# Designing a Nanobody Against a Polymerase Beta Nucleotidyltransferase Domain

## The target and its site

The target was a polymerase beta nucleotidyltransferase domain-containing protein from the Patescibacteria group; the sequence shown may be one domain of it. Enzymes of this family transfer nucleotides onto other molecules.

Target sequence: MIKRKYLKEITKTICRIQPNKNAQFFIYGSSLIKKRFGDVDLGIMGDVKKVDIIKLKEEFTNSTLPYFVDVVNFNTASKAFKENVFNKKIVWIKP

The binder was a nanobody, a single antibody domain that reaches its target mainly through three loops, CDR1, CDR2 and CDR3. Residues in both chains are numbered sequentially.

Starting design: DVQLVESGGGLVQPGGSLRLSCAASESIAGWPALAWYRQGPGEQRELVAVIIGRTNTFYADSVKGRFTISRDNAKNMVYLLMSNLRPEDTAVYYCNRGHEGPWGQGTQVTVSS

The two are predicted to dock like this:
């Protein structure tokens, strides 16, 4: 599972881009379950601008996090994908 | 320790309506999301509805168009309005913050002719 210090760094990165307060962020996928993992899946939903997603991807690419952070826009994701994700463990981020 | 207490379940005929309530022991105003799940006899717990932020909602296909999730942050309440109920909706219903637990006792909904 992802360590708390890295969750805090992800939260700080989200805060730096000053997202709309109606945007919601969450971690899902294998980083919440597996002992070893290469990617952290970050979901975004709500009032999210495309430029904010681009900024966030750039911030994570340039970060010192030991993971690739895969930023996924759930507003455009398939209904089947969202249903599958929301039926499993997720961690909501409170920036 | 946050407690979420479900209520409002009961026995109802097919086509009927119920409103489920979930009371939180603390303010929910800052909570990013709240959800309803259900577990039928011998089945795994499944997602029913999610409210993300104040107004963004997502519903399982099996309930879309029949169920409405809402939240009242001032009252620390989450609701599930269920209409046009079917026998397949029979389950124990749970509210949750969108994580695996701890779960409350739930509220039983039984749809039977």
């Amino acid at each position: 599972m992802i360590k708390r210090k890295y969750l805090k760094e992800i939260t700080k990165t989200i805060c730096r881009i000053q997202p709309n307060k109606n945007a919601q962020f969450f971690i899902y996928g294998s980083s919440l379950i597996k002992k070893r993992f290469g990617d952290v899946d970050l979901g975004i939903m709500g009032d999210v601008k495309k430029v904010d997603i681009i900024k966030l991807k750039e911030e994570f690419t340039n970060s010192t996090l030991p993971y690739f952070v895969d930023v996924v826009n759930f507003n455009t994701a398939s209904k089947a994908f969202k249903e599958n994700v929301f039926n499993k463990k997720i961690v909501w981020i409170k920036p | 320790d946050v407690q979420l207490v479900e209520s409002g379940g009961g026995l109802v005929q097919p086509g009927g309506s119920l409103r489920l309530s979930c009371a939180a022991s603390e303010s929910i105003a800052g909570w990013p999301a709240l959800a309803w799940y259900r577990q039928g006899p011998g089945e795994q717990r499944e997602l029913v509805a999610v409210i993300i932020g104040r107004t963004n909602t997502f519903y399982a296909d099996s309930v879309k168009g029949r169920f409405t999730i809402s939240r009242d942050n001032a009252k620390n309440m989450v609701y599930l309005l269920m209409s046009n109920l079917r026998p397949e909706d029979t389950a124990v219903y749970y509210c949750n913050r969108g994580h695996e637990g701890p779960w409350g006792q739930g509220t039983q909904v039984t749809v039977s002719s």

The site combined greasy and charged surface. Target residues K79, K82, E83, F86 and N87 lay in helices, Q24 and M45 in strands, and W92 in a loop. In the starting design, binder residues P32 and A33 (CDR1) rested against W92, while V50, I52 and F58 (CDR2) covered F86 and its surroundings. Binder D61 formed a salt bridge with target K79.

Every structure and every outcome here was computed by a prediction model; none has been tested in the laboratory. Each candidate was compared with the working design, meaning the best one so far.

## CDR3 opposite W92

The first candidate carried the substitution R97V in CDR3. It was expected to be a weaker binder, so R97 stayed. R97 had made a hydrogen bond to W92 through its backbone, but with V97 the model found no dependable placement for the binder. Valine also has a backbone, so the lost side chain does not by itself explain the result.

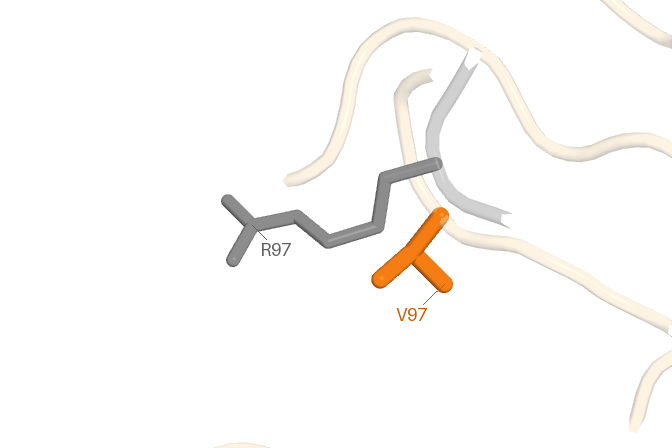
Close-up of R97V, with the old side chain gray and the new one orange; target residues are colored blue, but none is close enough to be drawn. In every panel, a dashed line is a polar contact in that particular model; some don't hold up in repeat predictions, and the text doesn't count them.

The next candidate paired N56D in CDR2 with E100F in CDR3. Together they were predicted to be harmful, and neither was kept. N56 had only grazed target G46, and E100 had no lasting contact. The modelled complex lost its settled arrangement, which these sparse contacts do not explain.

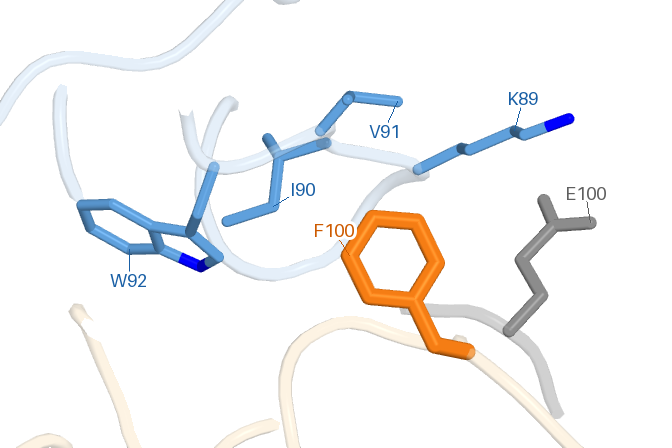
Close-up of E100F, laid onto the earlier design's pose, with target residues K89, I90, V91 and W92.

V50T in CDR2 and R97Y in CDR3 were then combined. The modelled interface deteriorated, and the working design remained unchanged. V50 had packed against target F86, and threonine is more polar than valine, which may have suited that greasy contact less well. R97V had been harmful alone, so R97Y may have contributed too; the pair cannot separate them.

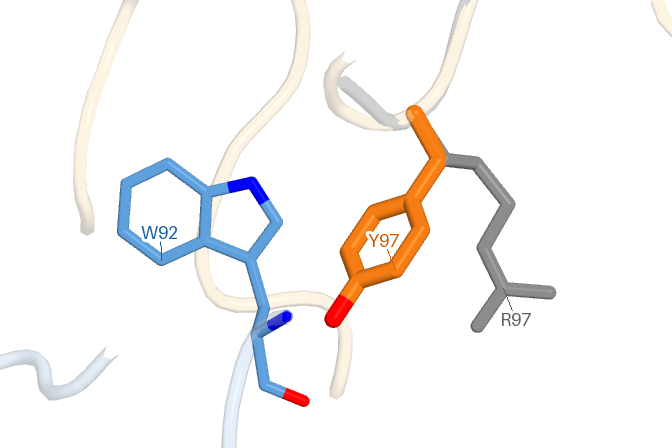
Close-up of R97Y, laid onto the earlier design's pose, with target residue W92.

The following candidate joined R54E in CDR2 to G98F in CDR3. The modelled interaction got stronger, and both substitutions entered the working design. Position 54 touched nothing steadily before or after. G98 had merely brushed I90 and W92, whereas F98 packed on F86 and I90 and made a backbone hydrogen bond to W92. Neighboring H99 gained hydrogen bonds to the backbones of F86 and K88, though L47 lost its contacts with F86 and N87. A greasy aromatic ring among greasy residues is a likely contributor, but R54E was never tested apart from it.

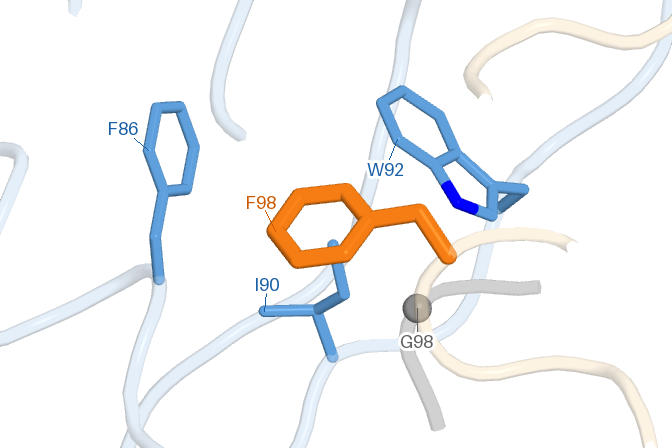
Close-up of G98F, with target residues F86, I90 and W92.

Y59F in CDR2 came next, together with F98H in CDR3. The pair was predicted to be harmless, with no clear change in either direction, and the working design kept Y59 and F98. H98 still packed on F86 and I90, and its side chain hydrogen-bonded to W92 and to the backbone of F86. Meanwhile Y59 gave up a backbone hydrogen bond to K79, and D61 lost its salt bridge there. Gains and losses may have roughly balanced.

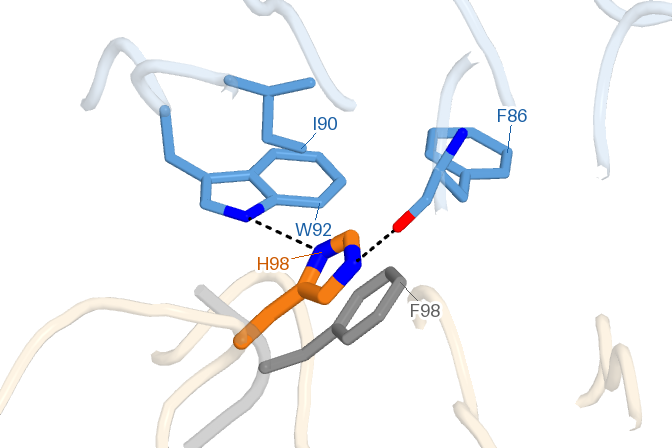
Close-up of F98H, with target residues F86, I90 and W92.

## CDR2 beside M45 and the K79 helix

N56E and F58H, both in CDR2, formed the next candidate. It was expected to be a much weaker binder, and both were dropped. N56 had by now settled against M45, while F58 packed on K79 and E83; afterward no reliable pose remained. Glutamate puts a charge beside nonpolar M45, and histidine is more polar than phenylalanine, so either change could have hurt.

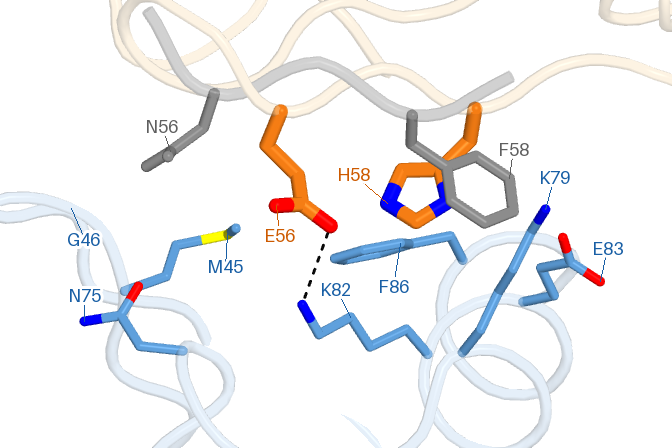
Close-up of N56E and F58H, with target residues M45, G46, N75, K79, K82, E83 and F86.

The substitution N56I was then made alone. It was predicted to be helpful and became part of the working design. I56 kept the contact with M45, where a greasy side chain probably suited the greasy surface better than polar asparagine. Elsewhere, G30 gained a backbone hydrogen bond to K94 and L47 packed on E83 and F86. These changes accompanied the loss of F98's backbone hydrogen bond to W92.

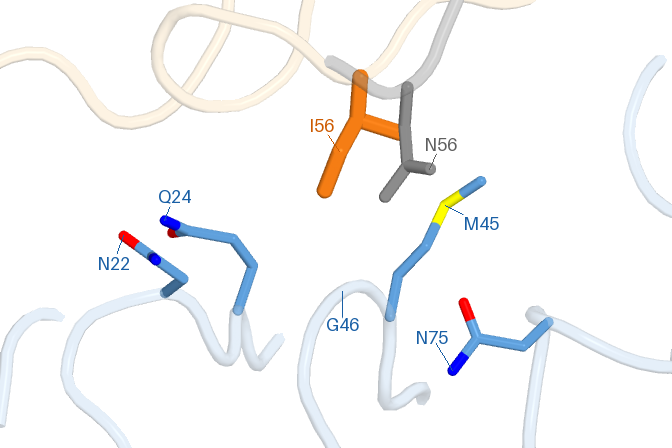
Close-up of N56I, with target residues N22, Q24, M45, G46 and N75.

## CDR3 and CDR2 around the central surface

H99Y in CDR3 was the sole substitution in the next candidate. The modelled interface deteriorated badly, so H99 stayed. Its side chain had hydrogen-bonded to the backbone of N87 and packed on K88 and K89. With Y99, the model no longer settled on a binding arrangement. Tyrosine is larger than histidine, and may not have been accommodated in this particular background.

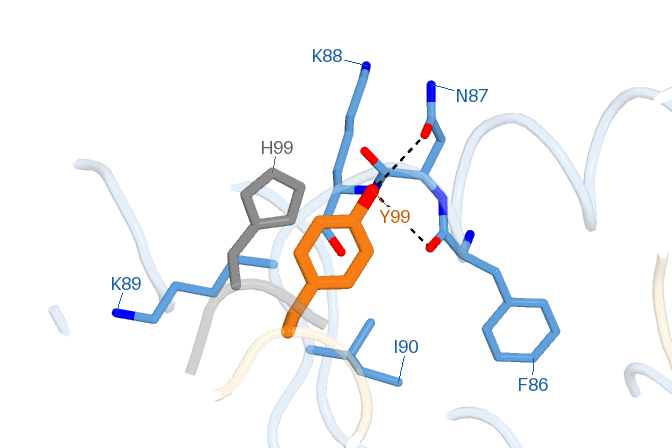
Close-up of H99Y, with target residues F86, N87, K88, K89 and I90.

I52A, in CDR2, trimmed a large side chain to a small one. The candidate was expected to be a stronger binder, and A52 was carried forward. I52 had packed on Q24, M45, F86 and W92; A52 kept only Q24 and W92. In return, I56 reached G46 and D61 made a backbone hydrogen bond to E83. Less bulk may have let the neighboring residues settle better, a reminder that more contact at one position is not always an advantage.

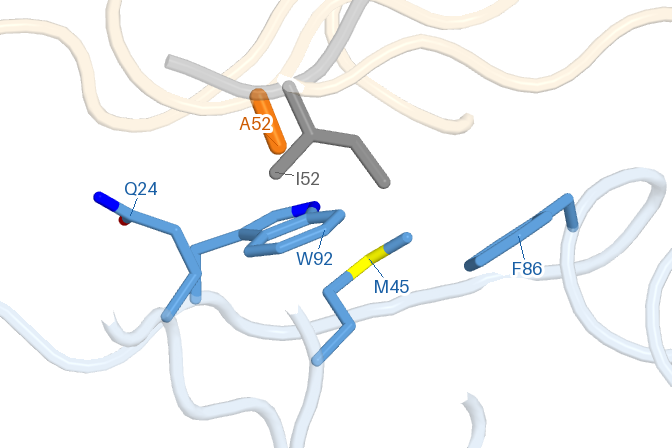
Close-up of I52A, with target residues Q24, M45, F86 and W92.

Still in CDR2, T55G was tried alone. It was predicted to be severely harmful, and T55 remained. T55 had no steady contact with the target, yet its replacement left the modelled binder without a clear position. The contacts do not say why.

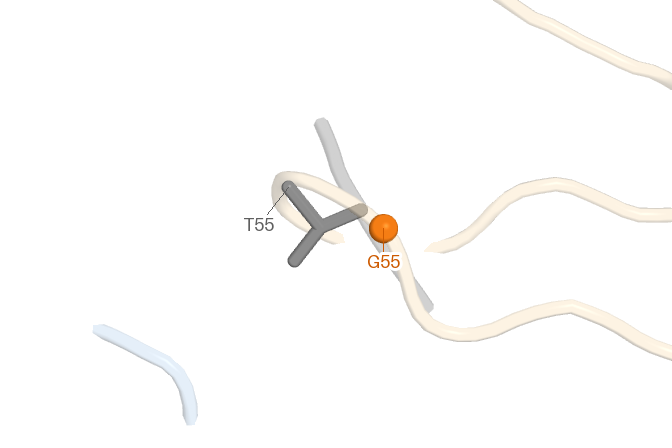
Close-up of T55G, with no target residue close enough to be drawn.

## CDR1 near K94 and its neighboring loops

G30L in CDR1 and F98L in CDR3 were introduced together. This candidate was expected to hurt binding greatly, and neither substitution was kept. G30 had made a backbone hydrogen bond to K94, and F98 had packed on F86, I90 and W92; no trustworthy arrangement survived. Leucine is greasy but not aromatic, and at position 30 it adds bulk. The pair does not show which mattered.

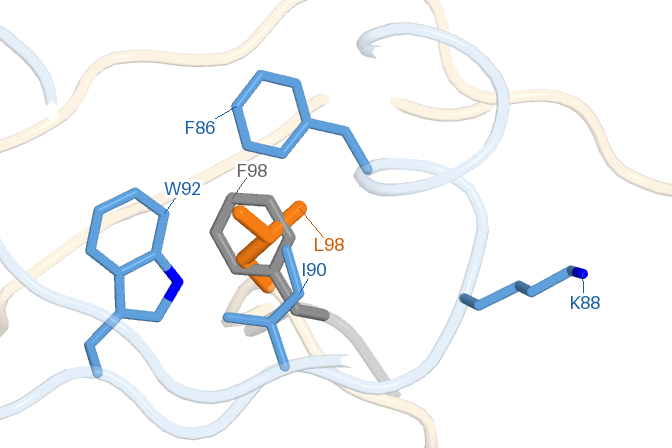
Close-up of F98L, laid onto the earlier design's pose, with target residues F86, K88, I90 and W92.

Y59I in CDR2 accompanied E100G in CDR3. The modelled interaction got much weaker, leaving the working design as it was. Y59 had lightly touched K79 and E83, and E100 had grazed I90 and V91. Isoleucine lacks the aromatic ring that the harmless Y59F had retained, a possible clue, but E100G might equally have been responsible.

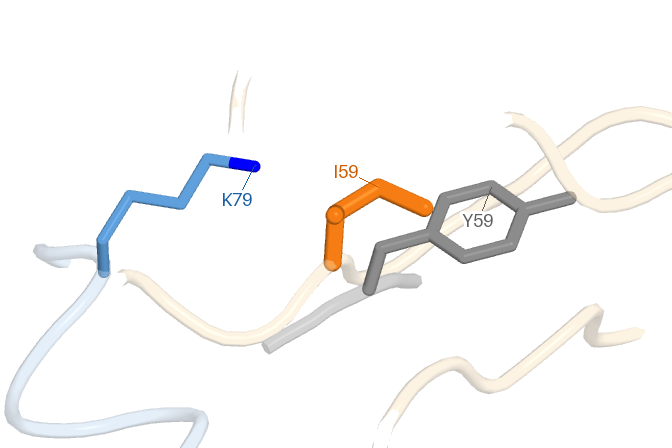
Close-up of Y59I, with target residue K79.

G30R returned to CDR1 as a single substitution. It was predicted to be strongly harmful, and G30 stayed. The backbone hydrogen bond to K94 vanished, leaving R30 with only a glancing contact. Arginine is far bulkier than glycine, which may have kept the backbone from coming close; its positive charge also matched that of K94.

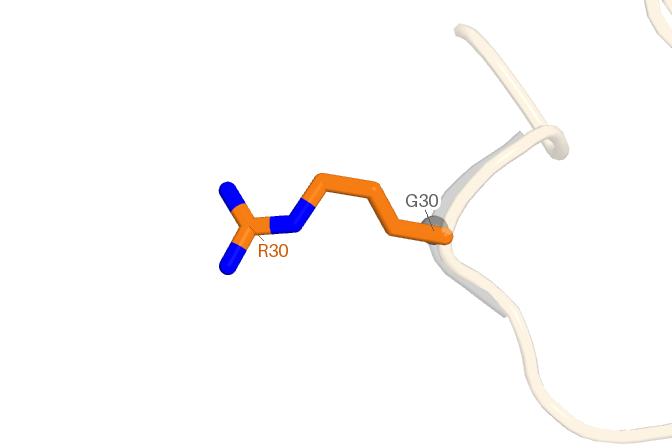
Close-up of G30R, with no target residue close enough to be drawn.

## CDR2 and CDR3 from Q24 to K89

I56T in CDR2 and H99Y in CDR3 were next combined. The modelled interface improved, and both joined the working design. T56 still packed on M45 and G46 and added a hydrogen bond to Q24, as its polar group allowed. Y99 hydrogen-bonded to N87 and packed on N87, K88 and K89. H99Y had failed earlier, when residue 52 was isoleucine and residue 56 was also isoleucine, so its benefit appears to depend on its surroundings. The separate contributions remain unknown.

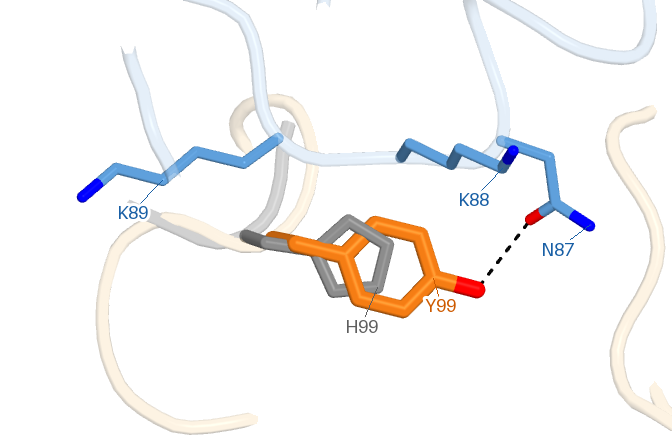
Close-up of H99Y, with target residues N87, K88 and K89.

G53L in CDR2 was then tested alone. The candidate was expected to be a far weaker binder, and G53 was retained. Glycine had barely met Q24; leucine left no convincing pose. Its added bulk is a plausible cause.

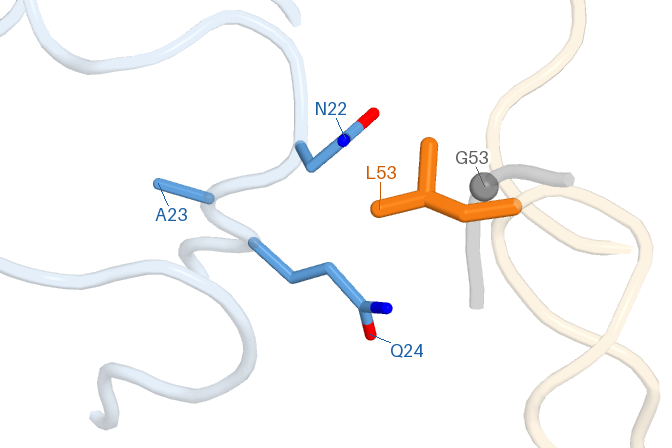
Close-up of G53L, with target residues N22, A23 and Q24.

F98Y in CDR3 added just one hydroxyl group. Even so, the modelled interaction got much weaker, and F98 stayed. Y98 kept the packing on F86, I90 and W92, and its side chain gained a hydrogen bond to the backbone of F86. But Y37 lost its own hydrogen bond there and its packing on N87, while R45 lost a backbone hydrogen bond to N87. The extra polar group may have disturbed these neighbors.

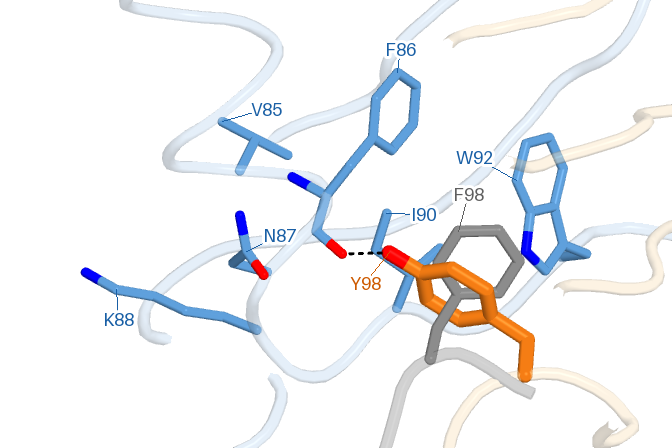
Close-up of F98Y, with target residues V85, F86, N87, K88, I90 and W92.

T55G was repeated in the updated working design. It was again predicted to be severely harmful, and T55 was kept. As before, the side chain had no steady target contact, so the loss of a stable pose went unexplained.

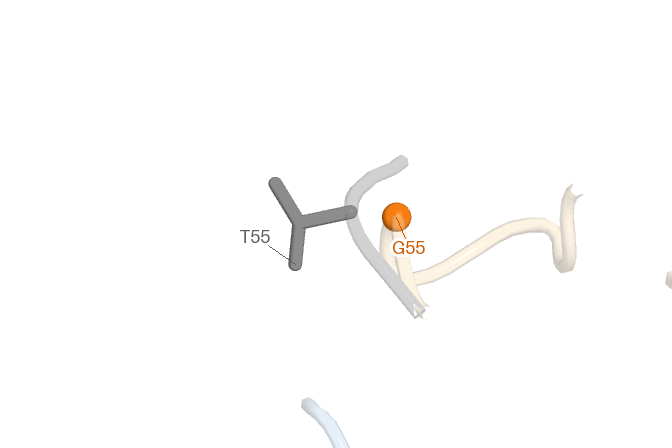
Close-up of T55G, laid onto the earlier design's pose, with no target residue close enough to be drawn.

G53P in CDR2 and F98N in CDR3 made up another candidate. It was expected to hurt badly, and both were rejected. Asparagine replaces a greasy ring with a small polar group, and proline is bulkier than glycine. Either could have contributed to the lost pose.

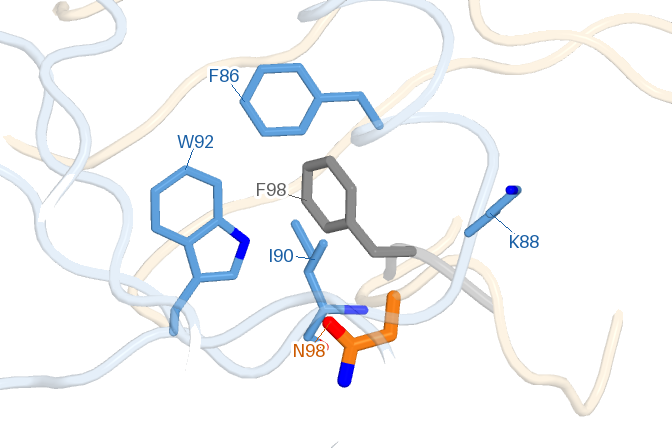
Close-up of F98N, with target residues F86, K88, I90 and W92.

The best design overall was the one reached with I56T and H99Y. It differed from the start by I52A, R54E, N56T, G98F and H99Y, and was predicted to be a far stronger binder.

Final design: DVQLVESGGGLVQPGGSLRLSCAASESIAGWPALAWYRQGPGEQRELVAVIAGETTTFYADSVKGRFTISRDNAKNMVYLLMSNLRPEDTAVYYCNRFYEGPWGQGTQVTVSS

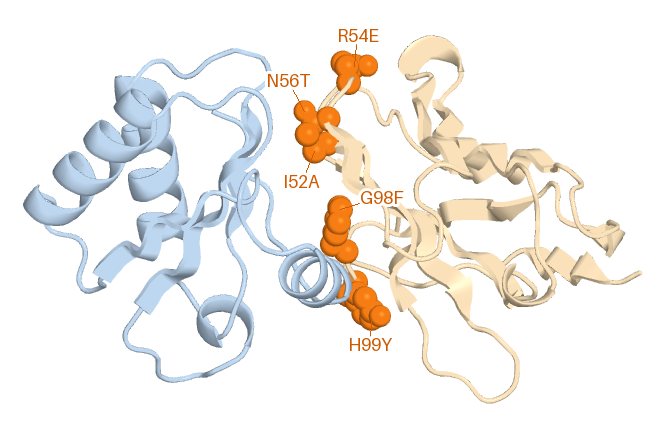
The whole final complex, with the target pale blue, the binder pale orange, and the side chains that differ from the start shown as orange spheres.

## What this target wants from a binder

The predictions favored a greasy aromatic side chain at binder position 98, against F86, I90 and W92. Phenylalanine served best: tyrosine alone was harmful, histidine made no clear difference alongside Y59F, and leucine and asparagine failed in pairs. V50 and F58 also covered the greasy and helical surface, and their replacements failed only in combinations, so those lessons are tentative.

Position 56 favored an uncharged side chain able to pack on M45. Isoleucine helped alone, and threonine, which also bonded to Q24, helped alongside H99Y. Aspartate and glutamate appeared only in failed pairs, so avoiding a negative charge there is a cautious recommendation. At position 52, small alanine was favored over isoleucine. Tyrosine at 99 suited N87, K88 and K89 only in the later background.

The predictions also favored keeping G30 and G53, where bulkier residues did poorly, and keeping T55 and R97, although contacts do not explain those two. D61 paired its negative charge with K79 in the final model, and P32 and A33 packed on W92; none of these three was varied. The broader lesson is to match greasy with greasy, avoid bulk where the backbone sits close, and retest a substitution when its neighbors change.